Nanobody design against a mycobacterial three-helix bundle domain

The binder covers a patch of helix and loop on a three-helix bundle dimerization domain-containing protein from Mycobacteriaceae, where hydrophobic side chains lie among charged ones. Every structure and binding effect described here is a computed prediction, not a measurement.

Target sequence: MSVPQEERAQIDAVERRLMQKYAEFPHDHVAGAVQHAYARFNKSKLRDFVPLLVERRASQELAKSADHRALTRPGAPQQAPARWRFALSLTRR

Starting nanobody (VHH) sequence: QVQLQESGGGLVQAGGSLRLSCTASGRTGSILVVGWFRQAPGKDREFVAAILDDGTTYDNAGSVKGRFTISRDNAKNTVYLQMNSLKPEDTAVYYCAAVKEYEDDDSGFEAYWGQGTQVTVSS

Predicted complex (target, then binder):
Amino acid sequence: MSVPQEERAQIDAVERRLMQKYAEFPHDHVAGAVQHAYARFNKSKLRDFVPLLVERRASQELAKSADHRALTRPGAPQQAPARWRFALSLTRR
Amino acid sequence: QVQLQESGGGLVQAGGSLRLSCTASGRTGSILVVGWFRQAPGKDREFVAAILDDGTTYDNAGSVKGRFTISRDNAKNTVYLQMNSLKPEDTAVYYCAAVKEYEDDDSGFEAYWGQGTQVTVSS
């Protein structure tokens, strides 16, 4: 199954946004979460929603990891999630 | 099987408002997202807005800039797109689309499209 060039660029943008939001994680950890979520939507026939669903799922996984990491890894305090209001083409409500 | 039916399109003057409806019927359990797309003649399909199963909403801030609001009435299995301050550039066929999750991982996700409703904004 070929991935359109536009879809790939949107997934790359998801990775960049989440790397900024979850700066306490190594970039390869964030990229791994995004690629894991992306693979789950590989068979979705409506590709237009894929980047949105990928971002939602990867964000949920990273948020759980951030809570767990803050409890178990001193030296990287994350008292609140990054309040990065995403310069998205989409607006969260 | 899920079937989506749009309604509410029509002709409206610039500056006016329309509300589109997308009613889902059939096996509507496990729908993850319902959203609106539009396609003007000679252009690619464009994402407009979406609402997730948890009620979170998104819109295309670059093109609609908060003029459109998506909402949901679960009792009617209906998603609405309220379109305000309409411009001639909003003229398009508007499509409702949904993604449903299957428990069977071999199928993954299933997508459904409505047939579309024409919105025409005159200057």

Numbering is sequential along each chain, with no antibody scheme. At the start, binder Val33, Phe37, Phe47, Ala97 and Val99 surround target Phe49, while binder Ala111 and Trp113 rest on target Leu46. Salt bridges join binder Arg45 to target Asp48 and binder Asp53 to target Arg56. Substitutions always refer to the binder.

Round 1 makes T57S and Y58R in CDR2 and F109L in CDR3, after which the binder is predicted to bind tighter than the starting design. Ser57 grazes target Leu52, where threonine had no steady contact, and Arg58 lies against that leucine as tyrosine did, an arginine's long stem being able to serve as a hydrophobic surface. Leu109 keeps only target Phe41 of the phenylalanine's partners, giving up Arg40 and Ser44. The binder shifts, bringing its Phe37 onto target Leu46. No single substitution can take the credit, and all three are carried forward.

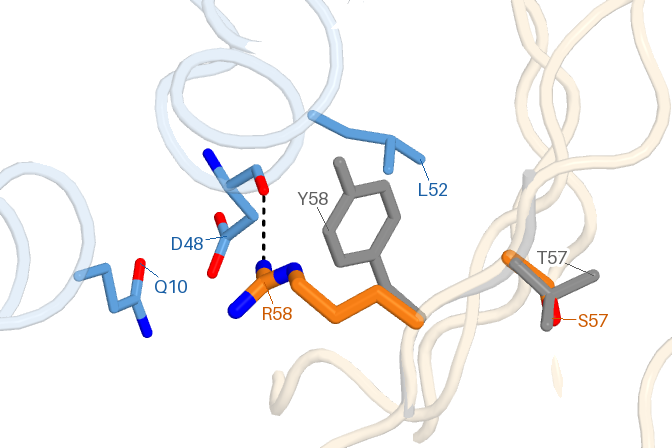
Y58R and T57S near target Gln10, Asp48 and Leu52, with the old binder laid onto the new pose, old side chains gray, new ones orange and target residues blue. In every panel, a dashed line is a polar contact in that particular model; the text goes by what most predictions agree on, which may be fewer bonds.

Round 2 gives the S107D and A111Y variant, predicted to bind more tightly than the best design so far. Neither CDR3 position has a steady contact beforehand. Asp107 now forms a salt bridge with target Arg40, while Tyr111 lies against target Lys45 and Leu46 and hydrogen bonds to Ser44 and the Lys45 backbone. A ring with a polar tip plausibly suits this partly hydrophobic loop, although the aspartate may share in the gain. Both are kept.

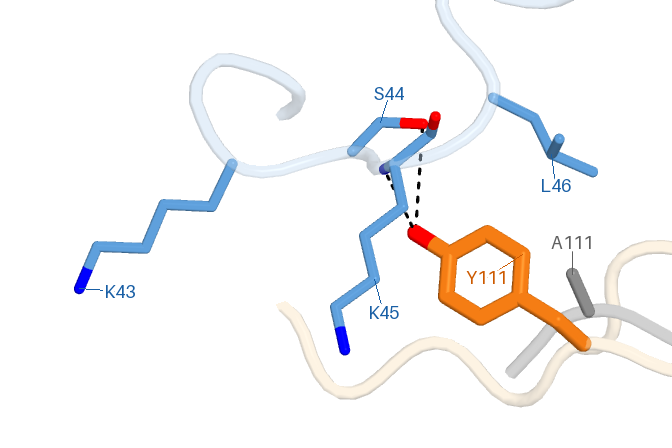
A111Y beside target Lys43, Ser44, Lys45 and Leu46.

In round 3, L32Y, L52M and E103Y, one in each CDR, are predicted to reduce affinity. Binder Leu32 sits on target Leu53, but the tyrosine meets Arg56 instead. Met52 keeps the leucine's partners, target Leu52 and Arg56, and Tyr103 only brushes target Phe86 and Leu88, where glutamate held nothing. Binder Leu109 also comes off target Ser44. Losing the leucine-to-leucine contact may be part of the cost. The set is dropped.

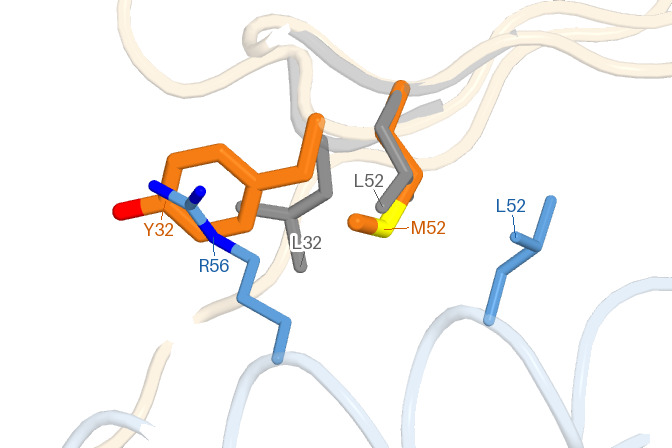
L52M and L32Y near target Leu52 and Arg56, with the old binder laid onto the new pose.

In round 4, E110L in CDR3 does not alter predicted affinity appreciably. Neither glutamate nor leucine makes steady contact, so the added hydrophobic surface apparently has nothing to cover. Glu110 stays.

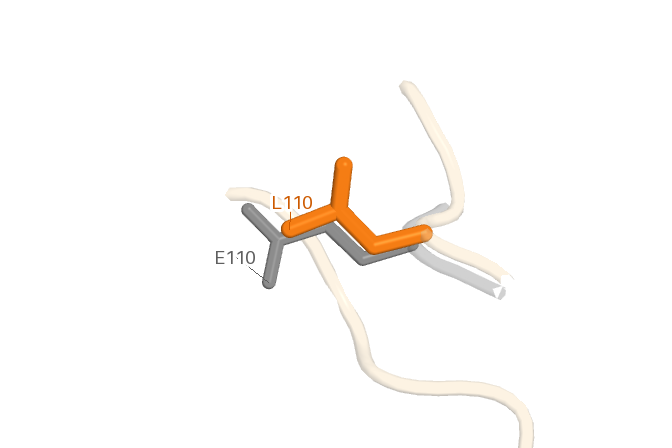
E110L, with no target residue close enough to draw.

Once round 5 makes L52F and S57A in CDR2 and D104G in CDR3, the binder is expected to grip far more loosely. Phe52 still meets target Leu52 but loses Arg56, Ala57 gives up the serine's light touch on target Leu52, and position 104 remains out of contact. The pose shifts: binder Phe47 moves from target Asp48 and Phe49 to Leu52, binder Val33 leaves target Leu53, and binder Leu32 picks up target Arg56. The bulkier ring may be unseating the hydrophobic center. None is kept.

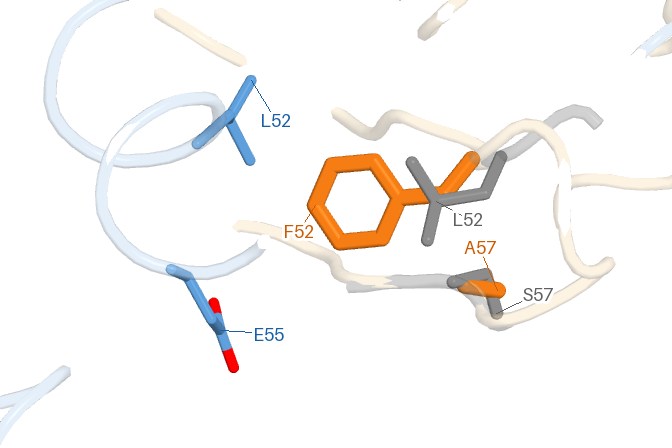
L52F and S57A near target Leu52 and Glu55, with the old binder laid onto the new pose.

After G35N in round 6, the binder is predicted to bind much more loosely. Gly35, in CDR1, just touches target Phe49, and with asparagine there the complex cannot be modelled reliably. Glycine's lack of a side chain probably leaves room that the target's ring needs, so it stays.

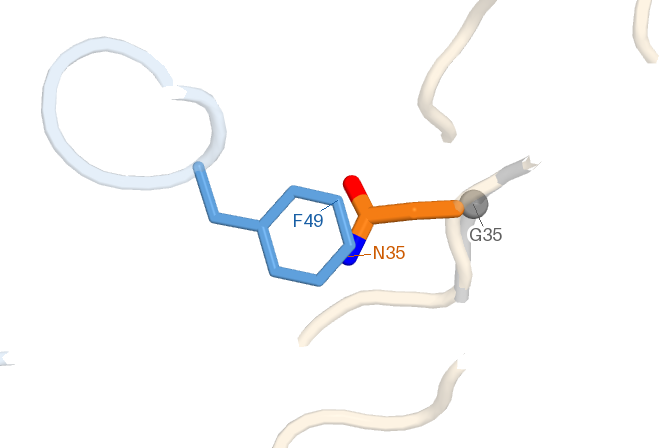
G35N beside target Phe49, with the variant laid onto the earlier design's pose.

Round 7's variant, with Y102D and D106P in CDR3, is predicted to bind about as tightly as the best design so far. Position 102 holds no steady contact either way. Position 106, previously free, gains a backbone hydrogen bond to target Arg40, with no evident benefit. Neither is adopted.

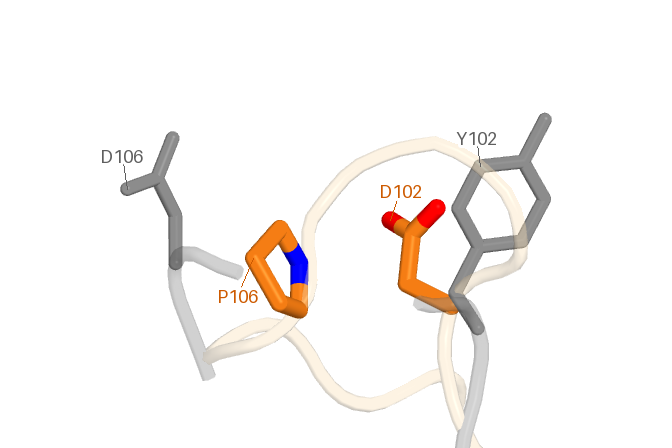
D106P and Y102D, with the old binder laid onto the new pose and no target residue close enough to draw.

In round 8, L52I and S57D in CDR2 with Y111G in CDR3 are predicted to reduce affinity sharply. No dependable pose emerges. Glycine removes the ring and hydroxyl that engage the target's Ser44 to Leu46 loop, while the other substitutions put a differently branched side chain and a negative charge beside target Leu52. Any of these could contribute, and all are discarded.

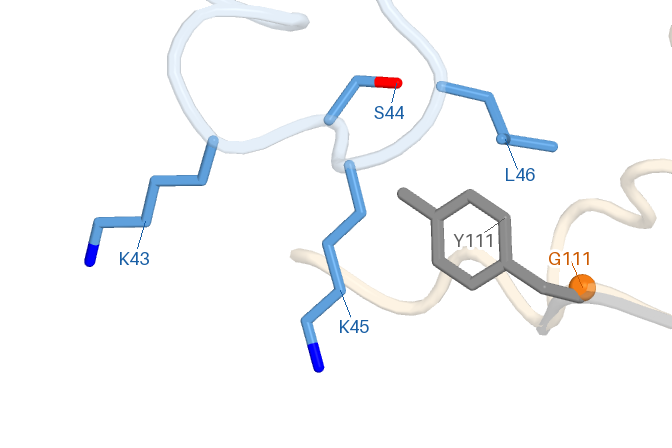
Y111G near target Lys43, Ser44, Lys45 and Leu46, with the variant laid onto the earlier design's pose.

In round 9, A97I and Y111V in CDR3 greatly decrease predicted affinity. Ile97 contacts target Phe49 as alanine did. Val111 retains target Leu46 but loses the tyrosine's hydrogen bonds and its contact with Lys45. The binder moves, and its Val33, Leu109 and Trp113 leave target Leu53, Ser44 and Leu46, respectively. Crowding at Phe49 and a weaker hold on the loop are both plausible causes. The pair is dropped.

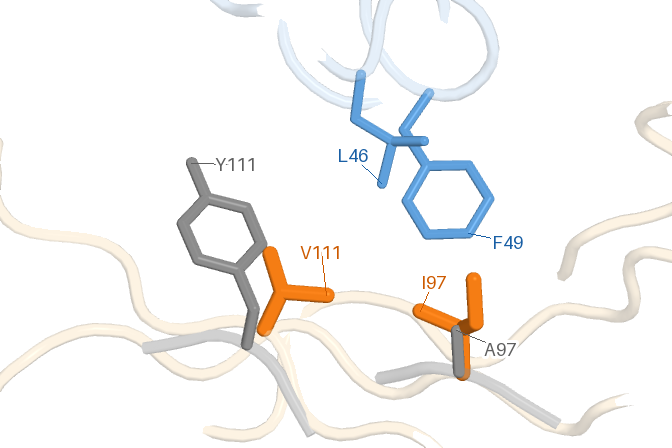
Y111V and A97I near target Leu46 and Phe49, with the old binder laid onto the new pose.

With round 10's G35F in CDR1 and Y111F in CDR3, the modelled grip is far looser. The binder cannot be placed with confidence. Phe111 lacks the tyrosine's hydrogen-bonding hydroxyl, but Phe35 also fills the space beside target Phe49, where even asparagine fares badly, so the hydroxyl's worth remains unknown. Neither is kept.

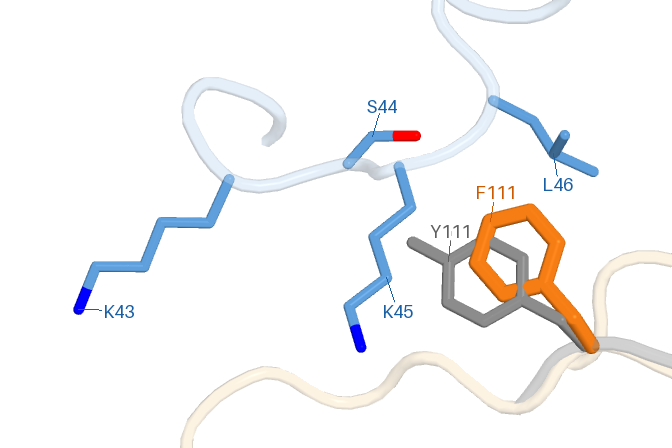
Y111F near target Lys43, Ser44, Lys45 and Leu46, with the variant laid onto the earlier design's pose.

After D106P alone in round 11, the binder is expected to bind as before. This CDR3 proline skims target Arg57, where aspartate has no steady partner. The hydrogen bond from round 7 does not recur, suggesting that it is incidental. Asp106 stays.

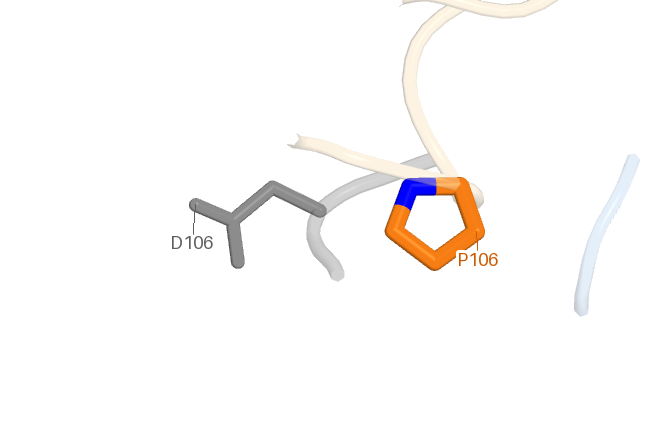
D106P, with the old binder laid onto the new pose and no target residue close enough to draw.

Round 12's variant, carrying S30G, T56I and E101R across the three CDRs, is predicted to bind about as tightly as the best design so far. Position 30 remains out of contact, and Ile56 loses the threonine's slight touch on target Leu52. Glu101's salt bridges to target Arg40 and Arg57 give way to an arginine near the like-charged target Arg56. Binder Arg58 and Leu109 leave target Leu52 and Ser44, respectively, while binder Asp59 gains target Leu52 and a hydrogen bond to Gln10. These gains may offset the unfavorable charge reversal. The set is not adopted.

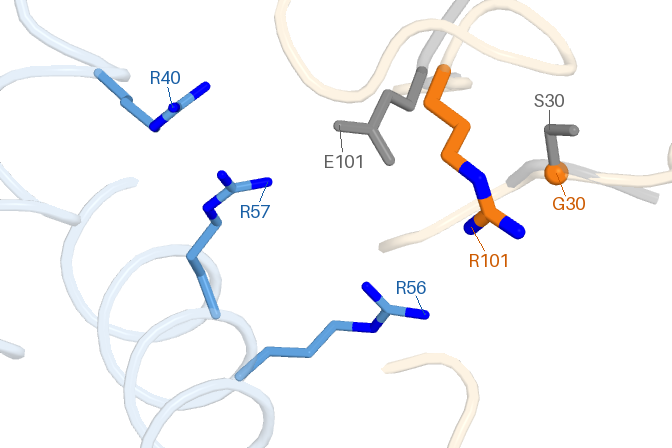
E101R and S30G, shown with target Arg40, Arg56 and Arg57.

In round 13, D54S in CDR2 is predicted to enhance affinity. Neither aspartate nor serine contacts the target steadily. Elsewhere, binder Arg58 gains a hydrogen bond to target Gln10, and binder Leu109 leaves target Ser44. Removing the charge may let CDR2 settle differently, though the contacts do not establish a cause. Ser54 is carried forward.

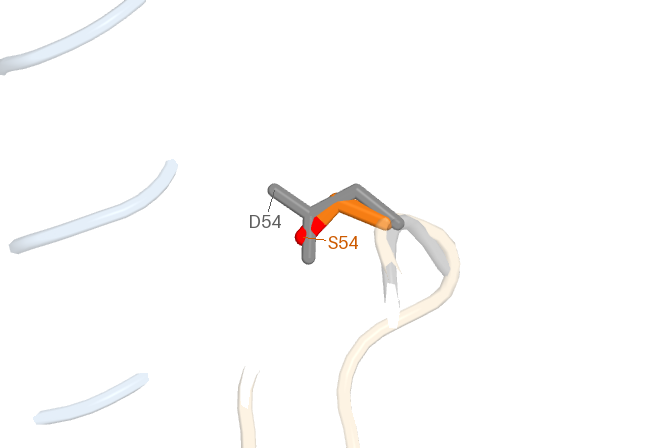
D54S, with no target residue close enough to draw.

In round 14, S30G in CDR1 and G108L in CDR3 leave predicted affinity about the same. Neither position has a steady contact before or after. The pose shifts and binder Asp106 forms a salt bridge with target Arg57, apparently worth little overall. Neither substitution is kept.

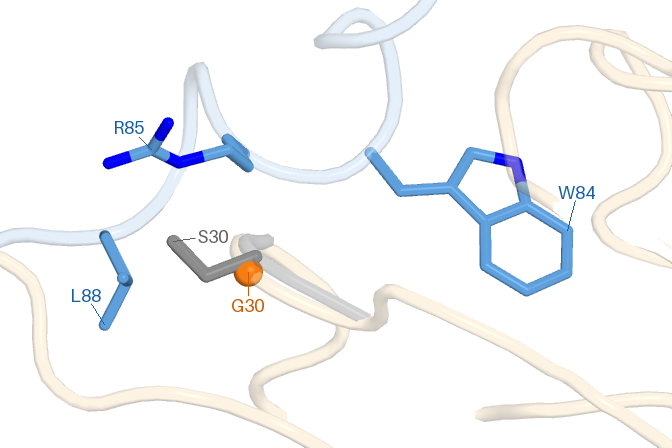
S30G near target Trp84, Arg85 and Leu88, with the old binder laid onto the new pose.

Once V34T is made in round 15, the binder is expected to grip about as tightly as before. Valine and threonine are similar in shape, and both only graze target Phe49 from CDR1, so the added hydroxyl probably matters little. Val34 stays.

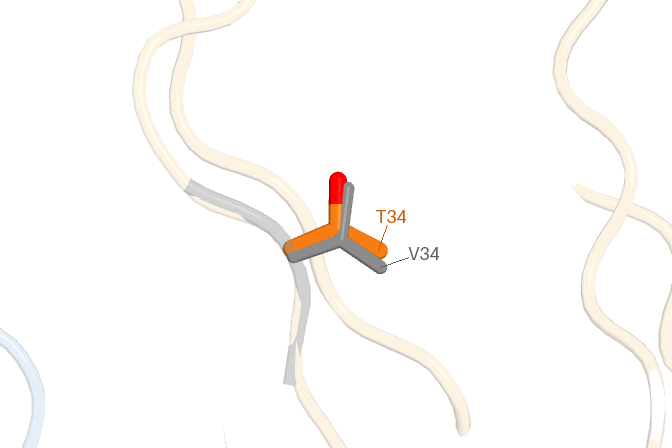
V34T, with no target residue close enough to draw.

After S57P in round 16, the binder is predicted to bind more loosely. The serine's light contact with target Leu52 disappears, the pose shifts, and neighboring binder Arg58 loses a hydrogen bond to the backbone of target Asp48. Proline's constrained backbone may bend CDR2 enough to misplace that arginine. Ser57 stays.

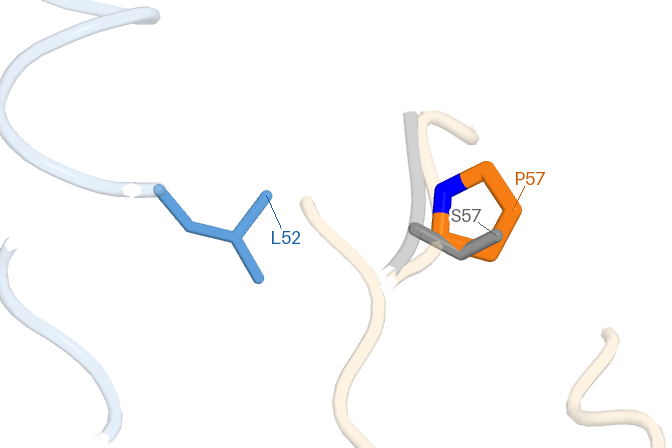
S57P beside target Leu52.

Round 17's variant, combining S30G and V34T in CDR1, is predicted to match the best design so far. Position 30 stays clear of the target and Thr34 brushes target Phe49 as valine does, in line with their earlier showings. Neither is adopted.

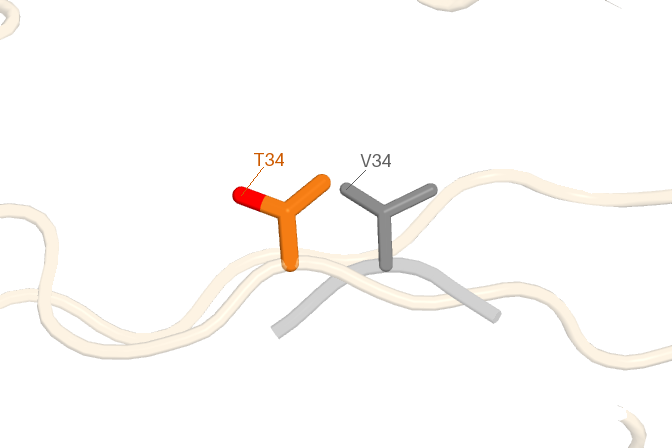
V34T, with no target residue close enough to draw.

In round 18, A50L and R58N in CDR2 with Y111K in CDR3 are predicted to reduce affinity severely. No trustworthy pose results. Leucine may crowd target Phe49, which Ala50 contacts, and asparagine may be too short to span target Gln10, Asp48 and Leu52 as Arg58 does. Lysine replaces the tyrosine ring with a positive charge near target Lys45. These effects cannot be separated, and all three are dropped.

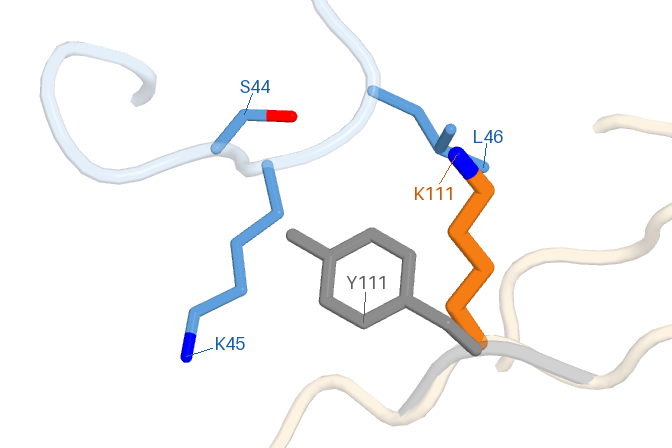
Y111K near target Ser44, Lys45 and Leu46, with the variant laid onto the earlier design's pose.

In round 19, T56A and S57N in CDR2 with D107F in CDR3 decrease predicted affinity. Ala56 and Asn57 skim target Leu52 like their predecessors, though position 56 loses its faint touch on target Glu55. Phe107 grazes target Arg40, with which Asp107 by now has no steady salt bridge. These small differences do not explain the loss. The set is discarded.

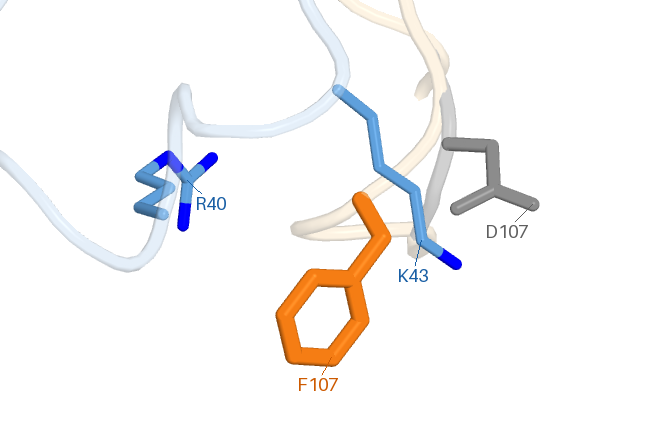
D107F near target Arg40 and Lys43.

The best design overall is that of round 13, carrying D54S, T57S, Y58R, S107D, F109L and A111Y. It is predicted to bind far better than the start, with moderate confidence in the modelled interface.

Final sequence: QVQLQESGGGLVQAGGSLRLSCTASGRTGSILVVGWFRQAPGKDREFVAAILDSGTSRDNAGSVKGRFTISRDNAKNTVYLQMNSLKPEDTAVYYCAAVKEYEDDDDGLEYYWGQGTQVTVSS

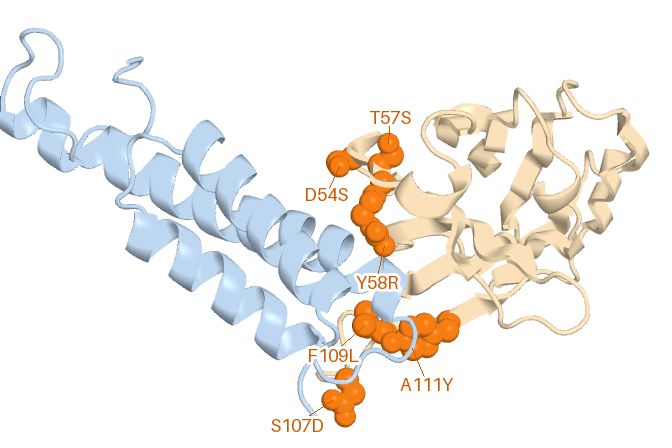
The final complex, with the target pale blue, the binder pale orange and side chains that differ from the start as orange spheres.

The predictions favor a snug hydrophobic pocket for target Phe49, lined by binder Val33, Phe37, Phe47, Ala50, Ala97 and Val99, with glycine at 35. Binder Leu32 and Val33 cover target Leu53, binder Leu52 covers target Leu52 and Arg56, and binder Asp53 answers that arginine's charge. Position 58 appears suited to a long hydrogen-bond donor that reaches target Gln10 and the Asp48 backbone, and serine is favored over aspartate at 54. Across the site, binder Leu109 meets target Phe41, binder Trp113 meets target Leu46, and the target's Ser44 to Leu46 loop appears to suit a polar aromatic, tyrosine, at 111.

The predictions argue against a side chain at 35 and proline at 57. Enlarging Ala50 or Ala97 and replacing Leu52 or Tyr111 also look risky, though these were only tested alongside other substitutions. Changes tried at binder positions 30, 34, 102, 106, 108 and 110 offer no predicted gain.